# Shaping a nanobody against a YlbF family regulator

The target is a YlbF family regulator from Eubacterium cellulosolvens.

Target sequence: MDEVTVKLQELINAMKKSEDYVRYRELEAKLNNDPEMRQRIDQYRQRVFDMQQADRDLFEETDYVLHEFNTLLTEQTASDFLDAEGAVCRMIQRVVDAINREVDVKIPRV

Starting nanobody, numbered sequentially along the chain: EVQLVESGGGLVQAGGSLRLSCAASGSTSSSLLMRWYRQAPGKQRELVASIASSGSTRYVDSVKGRFTISRDNAENTLYLQMNSLKPEDTAVYYCWDFPLFGRGGPYWGQGTQVTVSS

Structure prediction before any mutation:
């Protein structure tokens, strides 16, 4: 196993030990015991990702989504999970951005 | 952990200009939509302007042609340029951010006071 692979595994282990990841996994485990709440959260997250990907009127669609999911978004369980998910996603993005910035390779992309 | 902090408010005479700023701490570069709201004393909070991740903008009719919303992705800062100010523009102005990631609902700033004297 080369040194890059060894250090990558060490980085992955550190990320899994982080406060953000541990909290995310705790909240995910609680949701495994509440499949109806998990489904509502998944529907919300899917709708938000669809807004990002589509040629829809984002201004009006955002208001519609916030109205449709208002009850969910005011529930502590859903809010806590979505915050924890966001924190993990931001940690991952920070790592990816640092790699792309510091390992200076021009990669053509479409 | 994401915090929105508005600045640039103050007292100005009618016909004057102000530029509001909203700085976002943390990783908020993935916002789908950002907005300015305002709330005059005794009134409901109202939408003033919106800017989408694409750069597209929308304004309430009462501020069209006078206010300009803009965003600096490099500085992670939202702006509202307010020209030709009128006494009815007097309000607390709030920054609003709907991120792609995070708690799924919007983040609100604490607000900055704008007072337009006649």
């Amino acid at each position: 196993m080369d040194e890059v692979t060894v250090k990558l595994q060490e980085l992955i282990n550190a990320m899994k030990k982080s406060e953000d990841y541990v909290r995310y996994r705790e909240l995910e485990a609680k949701l495994n015991n509440d499949p109806e709440m998990r489904q509502r959260i998944d529907q919300y997250r899917q709708r938000v990702f669809d807004m990002q990907q589509a040629d829809r009127d984002l201004f009006e669609e955002t208001d519609y989504v916030l109205h449709e999911f208002n009850t969910l978004l005011t529930e502590q369980t859903a809010s806590d999970f979505l915050d924890a998910e966001g924190a993990v996603c931001r940690m991952i993005q920070r790592v990816v951005d640092a790699i792309n910035r510091e390992v200076d390779v021009k990669i053509p992309r479409v | 952990e994401v915090q929105l902090v508005e600045s640039g408010g103050g007292l100005v005479q009618a016909g004057g200009s102000l530029r509001l700023s909203c700085a976002a701490s943390g990783s908020t570069s993935s916002s789908l939509l950002m907005r300015w709201y305002r709330q005059a004393p005794g009134k409901q909070r109202e939408l003033v302007a919106s800017i989408a991740s694409s750069g597209s903008t929308r304004y309430v009719d009462s501020v069209k042609g006078r206010f300009t919303i803009s965003r600096d992705n490099a500085e992670n800062t939202l702006y509202l340029q307010m020209n030709s100010l009128k006494p009815e523009d007097t309000a607390v102005y709030y920054c609003w951010d709907f991120p792609l990631f995070g708690r799924g609902g919007p983040y609100w700033g604490q607000g900055t006071q704008v007072t337009v004297s006649s």

All structures and binding effects described here are inferred by computation rather than observed in experiments.

## Round 1: G104L

Against the template (the best design so far, here the starting nanobody), G104L is predicted to bind more weakly. Gly104, in the binder's CDR3, makes a backbone hydrogen bond to target Tyr44, while the leucine variant cannot be placed reliably on the target. Glycine needs little room and allows unusual backbone angles, either of which may matter here.

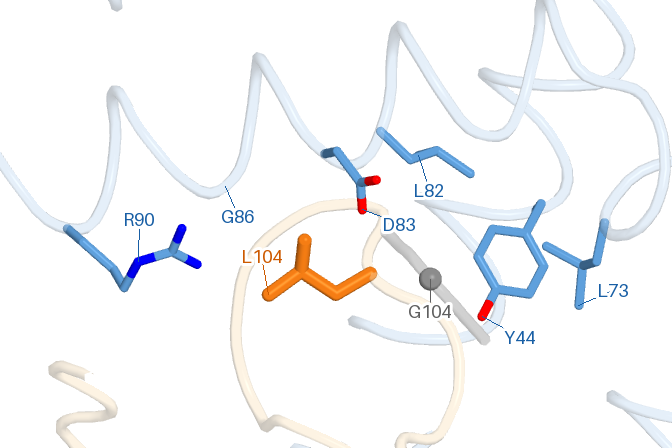
G104L laid onto the earlier design's pose near target Tyr44, Leu82 and Asp83, with the old side chain gray, the new one orange and target residues blue. Here and below, any dashes link polar atoms that lie close in one sampled model; the text follows the consensus of the predictions, so the two can differ.

## Round 2: R35D

The R35D variant looks like a worse binder than the template in the prediction. Arg35, in CDR1, forms a salt bridge with target Asp63 and a hydrogen bond to the backbone of target Phe59. With aspartate, no dependable binding arrangement emerges, plausibly because a short, negative side chain would repel the former partner.

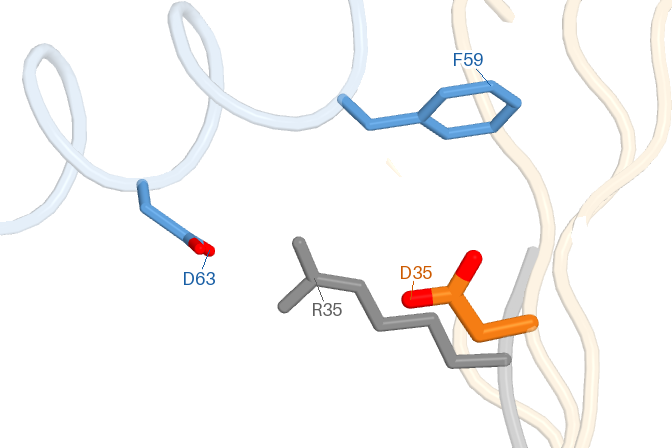
R35D with target Phe59 and Asp63.

## Round 3: G102T

With G102T, the predicted affinity for the target falls. Gly102, in CDR3, grazes target Leu82, Asp83, Gly86 and Arg90. Threonine brushes a shifted set, Val48, Leu82, Gly86 and Cys89, without gaining a firm hold. Its added bulk may displace the loop.

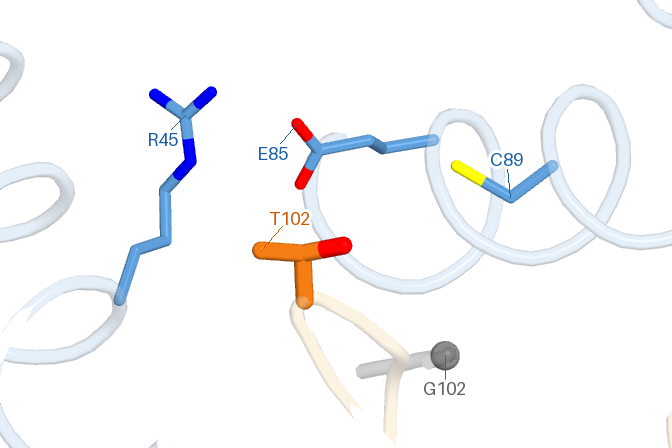
G102T with target Arg45, Glu85 and Cys89, the old binder laid onto the new pose.

## Round 4: G102Q

G102Q also gives weaker predicted binding than the template. The glycine's light contacts give way to a complex whose geometry is uncertain. Since a short branched side chain and a long flexible one both fare worse, this position probably needs glycine's small size or backbone freedom.

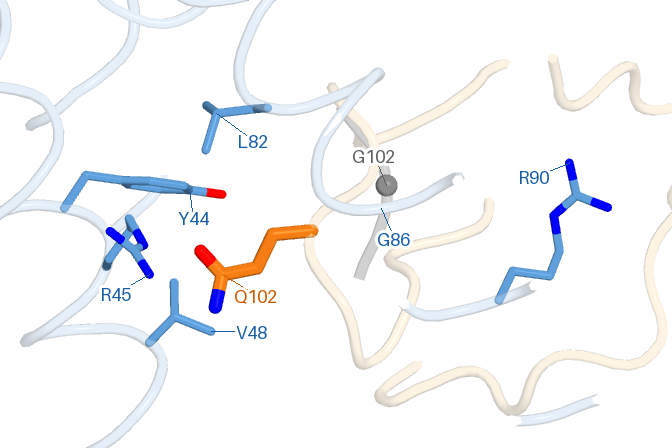
G102Q with target Tyr44, Arg45, Val48, Leu82, Gly86 and Arg90.

## Round 5: R58S

As modelled, the R58S variant is a poorer binder than the template. Arg58, in CDR2, rests against target Phe59 and forms a salt bridge with target Asp57. Serine keeps only the Phe59 contact. Elsewhere, binder Arg103 gains packing and a backbone hydrogen bond with target Leu82, while binder Phe101 leaves target Phe49. The missing charge pair is a likely cost.

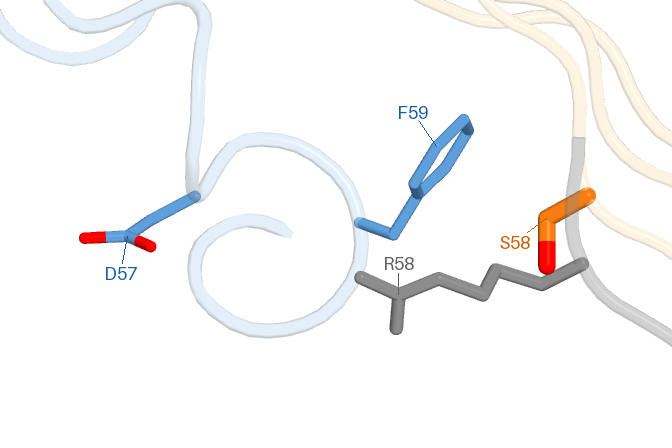
R58S with target Asp57 and Phe59.

## Round 6: F98S

With F98S, the computed affinity falls sharply. Phe98, in CDR3, nestles against the target's helical residues Met51, Thr62 and Leu66, whereas the serine variant finds no convincing fit. A small polar side chain cannot cover this mostly nonpolar patch, which suggests that the ring is a hydrophobic anchor.

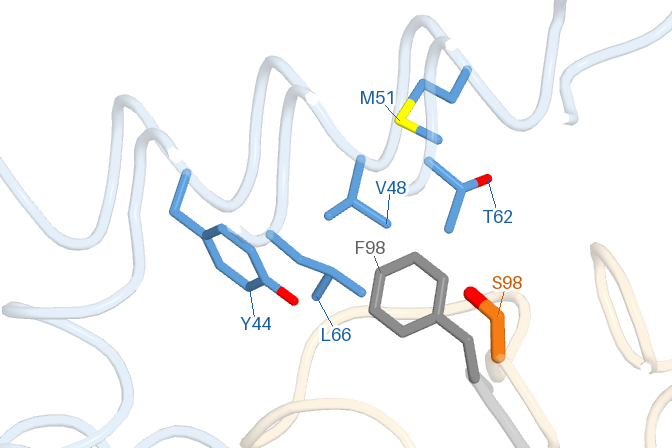
F98S with target Tyr44, Val48, Met51, Thr62 and Leu66.

## Round 7: L100F

L100F and the template are about equivalent in predicted binding. Leu100, in CDR3, lies against target Phe49 and Gln52. Phenylalanine keeps only Gln52, and the neighbouring binder Phe101 also loses target Phe49. The site seems to accept a larger hydrophobic residue without rewarding it, so Leu100 stays.

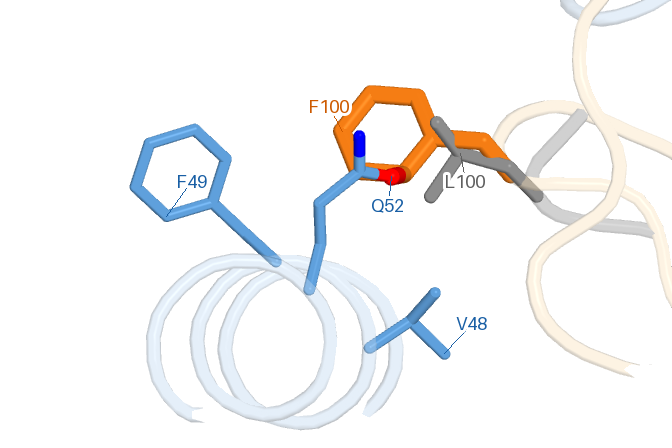
L100F with target Val48, Phe49 and Gln52.

## Round 8: S27R

The S27R variant is predicted to be neither a better nor a worse binder than the template. Ser27, in CDR1, only skims target Arg90. Arginine reaches a salt bridge with target Asp20 but also comes close to target Arg90 and Arg94, so attraction and repulsion may cancel. Binder Phe101 again loses target Phe49, and the substitution is not kept.

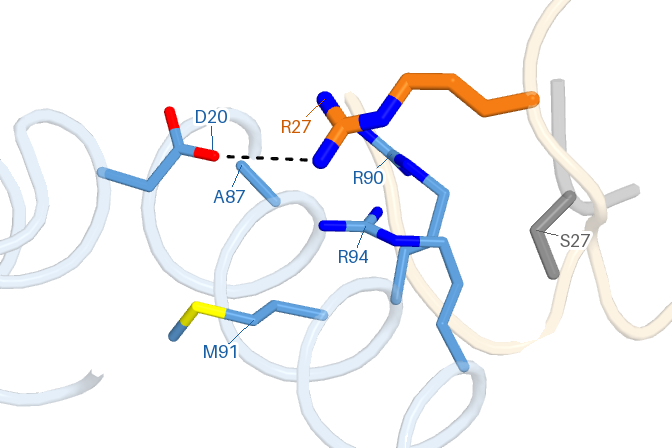
S27R with target Asp20, Arg90 and Arg94.

## Round 9: L33N

With L33N, the modelled affinity drops. Leu33, in CDR1, sits against target Phe59 and Thr62, and the asparagine variant has no well-defined position on the target. The two side chains are similar in size, so polarity is the likely problem: burying an amide is costly unless it finds hydrogen-bond partners.

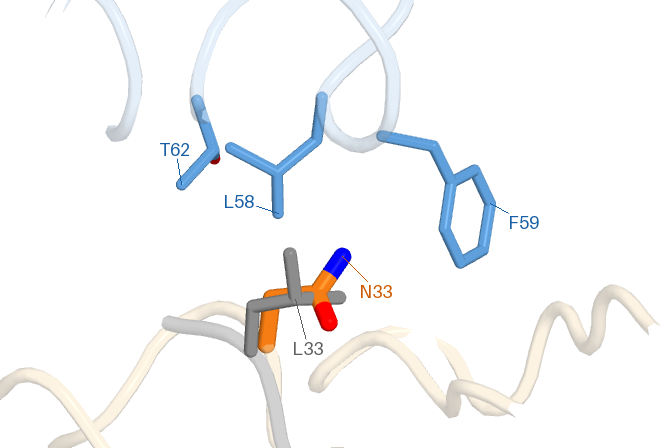
L33N laid onto the earlier design's pose, with target Leu58, Phe59 and Thr62.

## Round 10: F101W

Set against the template, F101W comes out about level in predicted binding. Phe101, in CDR3, contacts target Phe49 and Cys89. Tryptophan keeps both and extends to target Arg45 and Glu85. Covering more surface does not guarantee a better design, and the template retains phenylalanine.

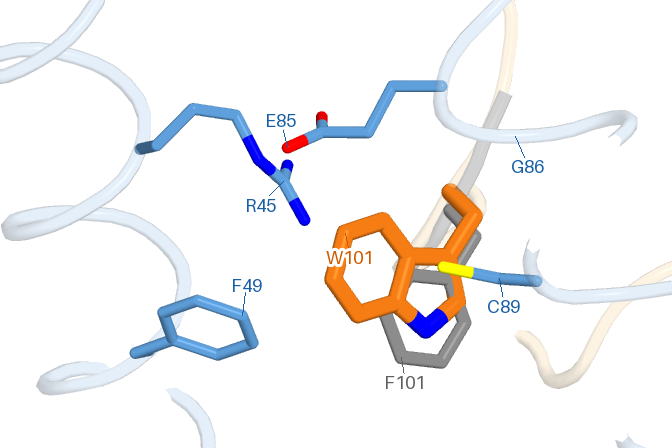
F101W with target Arg45, Phe49, Glu85 and Cys89.

## Round 11: S27P

The S27P variant looks no better and no worse than the template in the prediction. Serine's glancing contact with target Arg90 becomes a hydrogen bond from the binder's backbone, while binder Phe101 loses target Phe49. With residues as different as arginine and proline both tolerated, position 27 appears permissive. Serine remains.

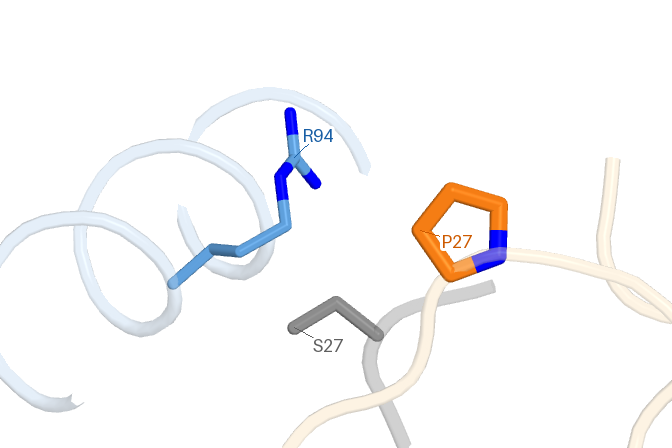
S27P with target Arg94, the old binder laid onto the new pose.

## Round 12: R58W

With R58W, the expected affinity declines. Tryptophan preserves the contact with target Phe59 but gives up the salt bridge to target Asp57, just as serine does. A small and a large neutral residue both fall short, which points to arginine's positive charge as the useful feature.

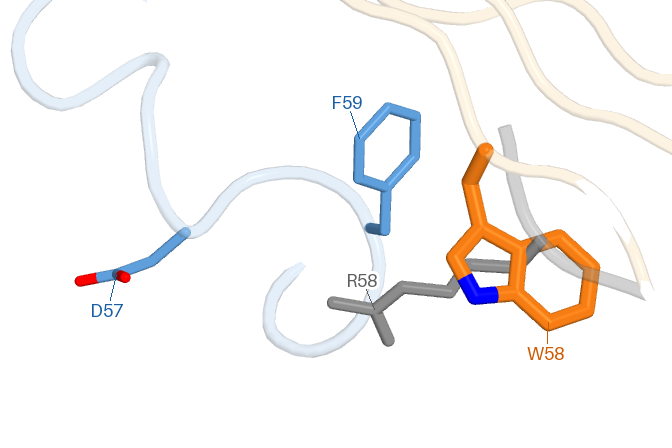
R58W with target Asp57 and Phe59.

## Round 13: F101V

F101V is predicted to bind about as well as the template. Valine holds on to target Cys89 but not Phe49, and binder Arg103 gains a salt bridge with target Asp83. That gain may offset the smaller side chain, or size may simply matter little here, as the tryptophan result suggests. The template is unchanged.

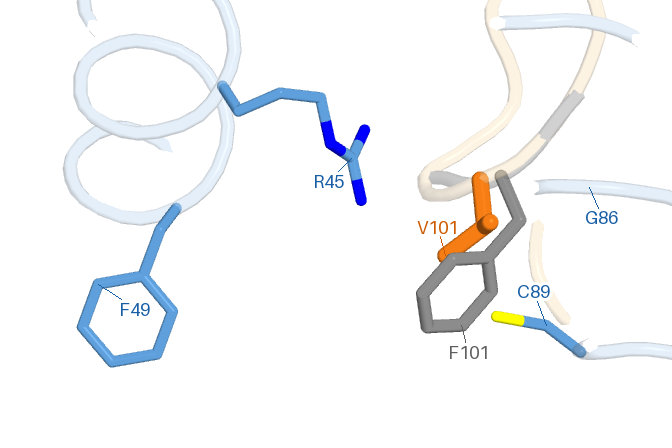
F101V with target Arg45, Phe49, Gly86 and Cys89.

## Round 14: L32K

The L32K variant is modelled as a worse binder than the template. Leu32, in CDR1, leans on target Gln52. Lysine keeps that contact, adds a hydrogen bond to the Gln52 backbone and reaches target Leu58. However, binder Arg58 loses its salt bridge to target Asp57, and binder Phe101 loses target Phe49. The local gains may be outweighed by disruption elsewhere.

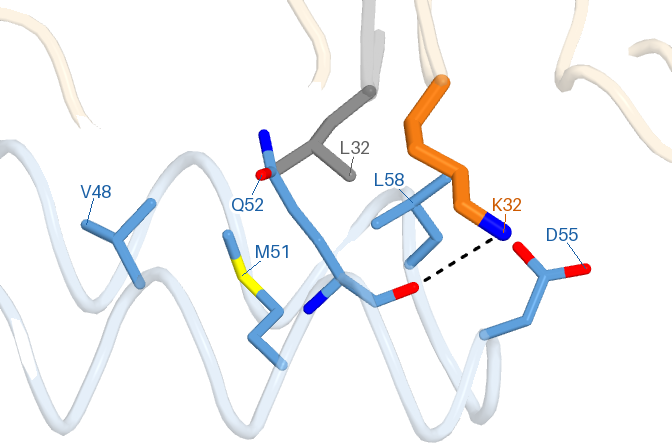
L32K with target Gln52, Asp55 and Leu58.

## Round 15: P99L

With P99L, the predicted affinity rises, and this variant becomes the template. Pro99, in CDR3, has no persistent target contact. Leucine only brushes target Arg90, and binder Phe101 loses target Phe49, so the contacts do not explain the gain. Removing proline's backbone constraint may let the loop settle more comfortably between Phe98 and Leu100.

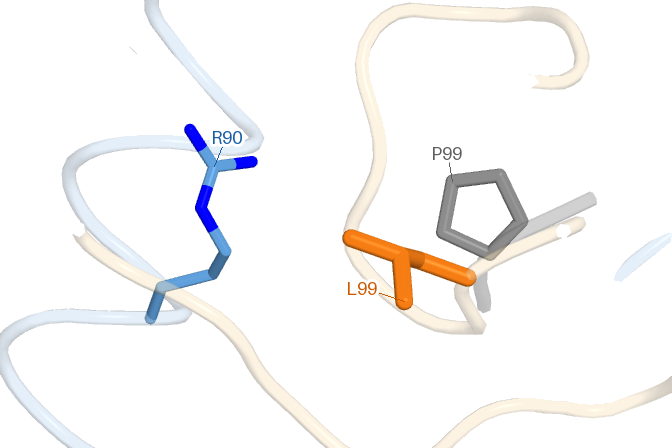
P99L with target Arg90.

## Round 16: T28I

Compared with the new template, T28I gives stronger predicted binding and is carried forward with P99L. Thr28, in CDR1, grazes target Arg90, while isoleucine makes no lasting contact at all. The gains appear elsewhere: binder Ser27 meets target Gln93, binder Leu100 meets target Val48, and binder Arg103 hydrogen-bonds to the backbone of target Leu73. The effect is probably indirect, through the way the loops sit.

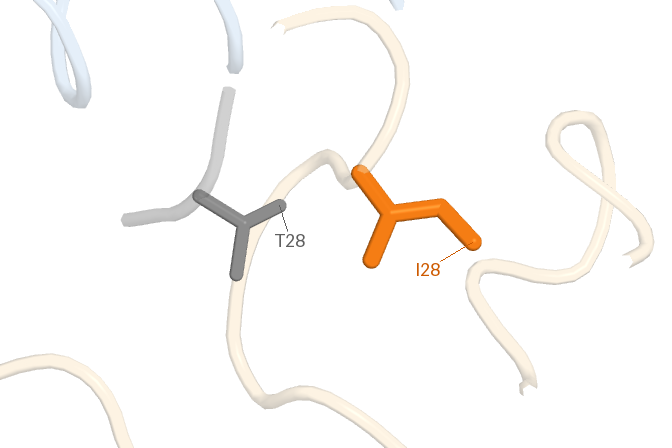
T28I, the old binder laid onto the new pose, with no target residue close enough to be drawn.

## Round 17: L100P

The L100P variant looks like a far worse binder than the template in the prediction. Leu100 now contacts target Val48, Phe49 and Gln52, and its backbone hydrogen-bonds to target Arg45. Proline keeps that bond and Gln52 but loses both hydrophobic partners. The binder's Ser27 contact with target Gln93 and its Arg103 bond to target Leu73 also vanish, although binder Trp96 gains target Leu66.

Phenylalanine lacks the Phe49 contact too, yet is tolerated on the earlier template. Proline's short, rigid ring may therefore do additional harm by distorting CDR3.

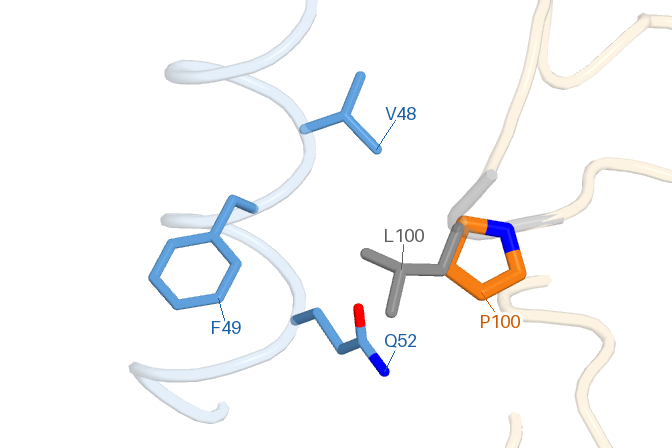
L100P with target Val48, Phe49 and Gln52.

## The resulting design

The best design overall carries T28I+P99L. It is predicted to bind far better than the starting nanobody, though its modelled interface is only moderately certain.

Final sequence: EVQLVESGGGLVQAGGSLRLSCAASGSISSSLLMRWYRQAPGKQRELVASIASSGSTRYVDSVKGRFTISRDNAENTLYLQMNSLKPEDTAVYYCWDFLLFGRGGPYWGQGTQVTVSS

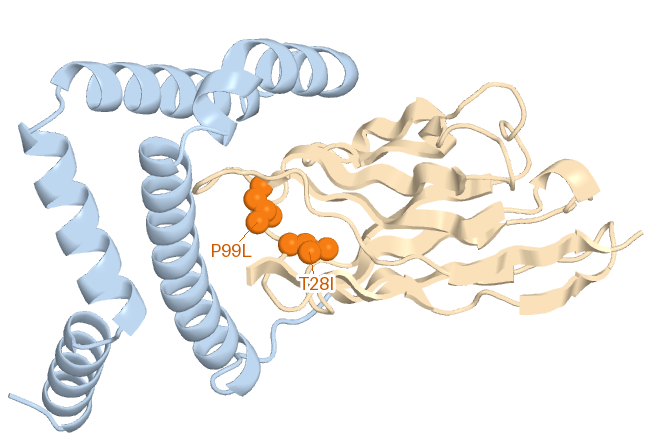
The whole final complex, with the target pale blue, the binder pale orange and the side chains that differ from the start as orange spheres.

## What this target wants from a binder

The predictions favor hydrophobic side chains against the target's helices. Binder Phe98 appears to be the main anchor, covering target Val48, Met51, Thr62 and Leu66 in the final model. Binder Leu33 covers target Phe59 and Thr62, and binder Leu100 meets target Val48, Phe49 and Gln52. Phenylalanine is tolerated at position 100, and position 101, beside target Cys89, accepts hydrophobic residues from valine to tryptophan.

They also favor arginine at binder positions 35 and 58, facing acidic residues around target Phe59. Arg35 pairs with target Asp63, while Arg58 pairs with target Asp57 at the start and Glu60 at the end. Binder Arg103 hydrogen-bonds to target Tyr44, Leu73, Ser79 and Leu82, although no substitution tests its importance.

Loop shape seems to matter as well. The predictions prefer glycine at binder positions 102 and 104, isoleucine at 28 and leucine at 99, even though the last two make little or no direct contact. They disfavor polar replacements at 33 and 98, lysine at 32, a negative charge at 35, neutral residues at 58, added bulk at either glycine, and proline at 100.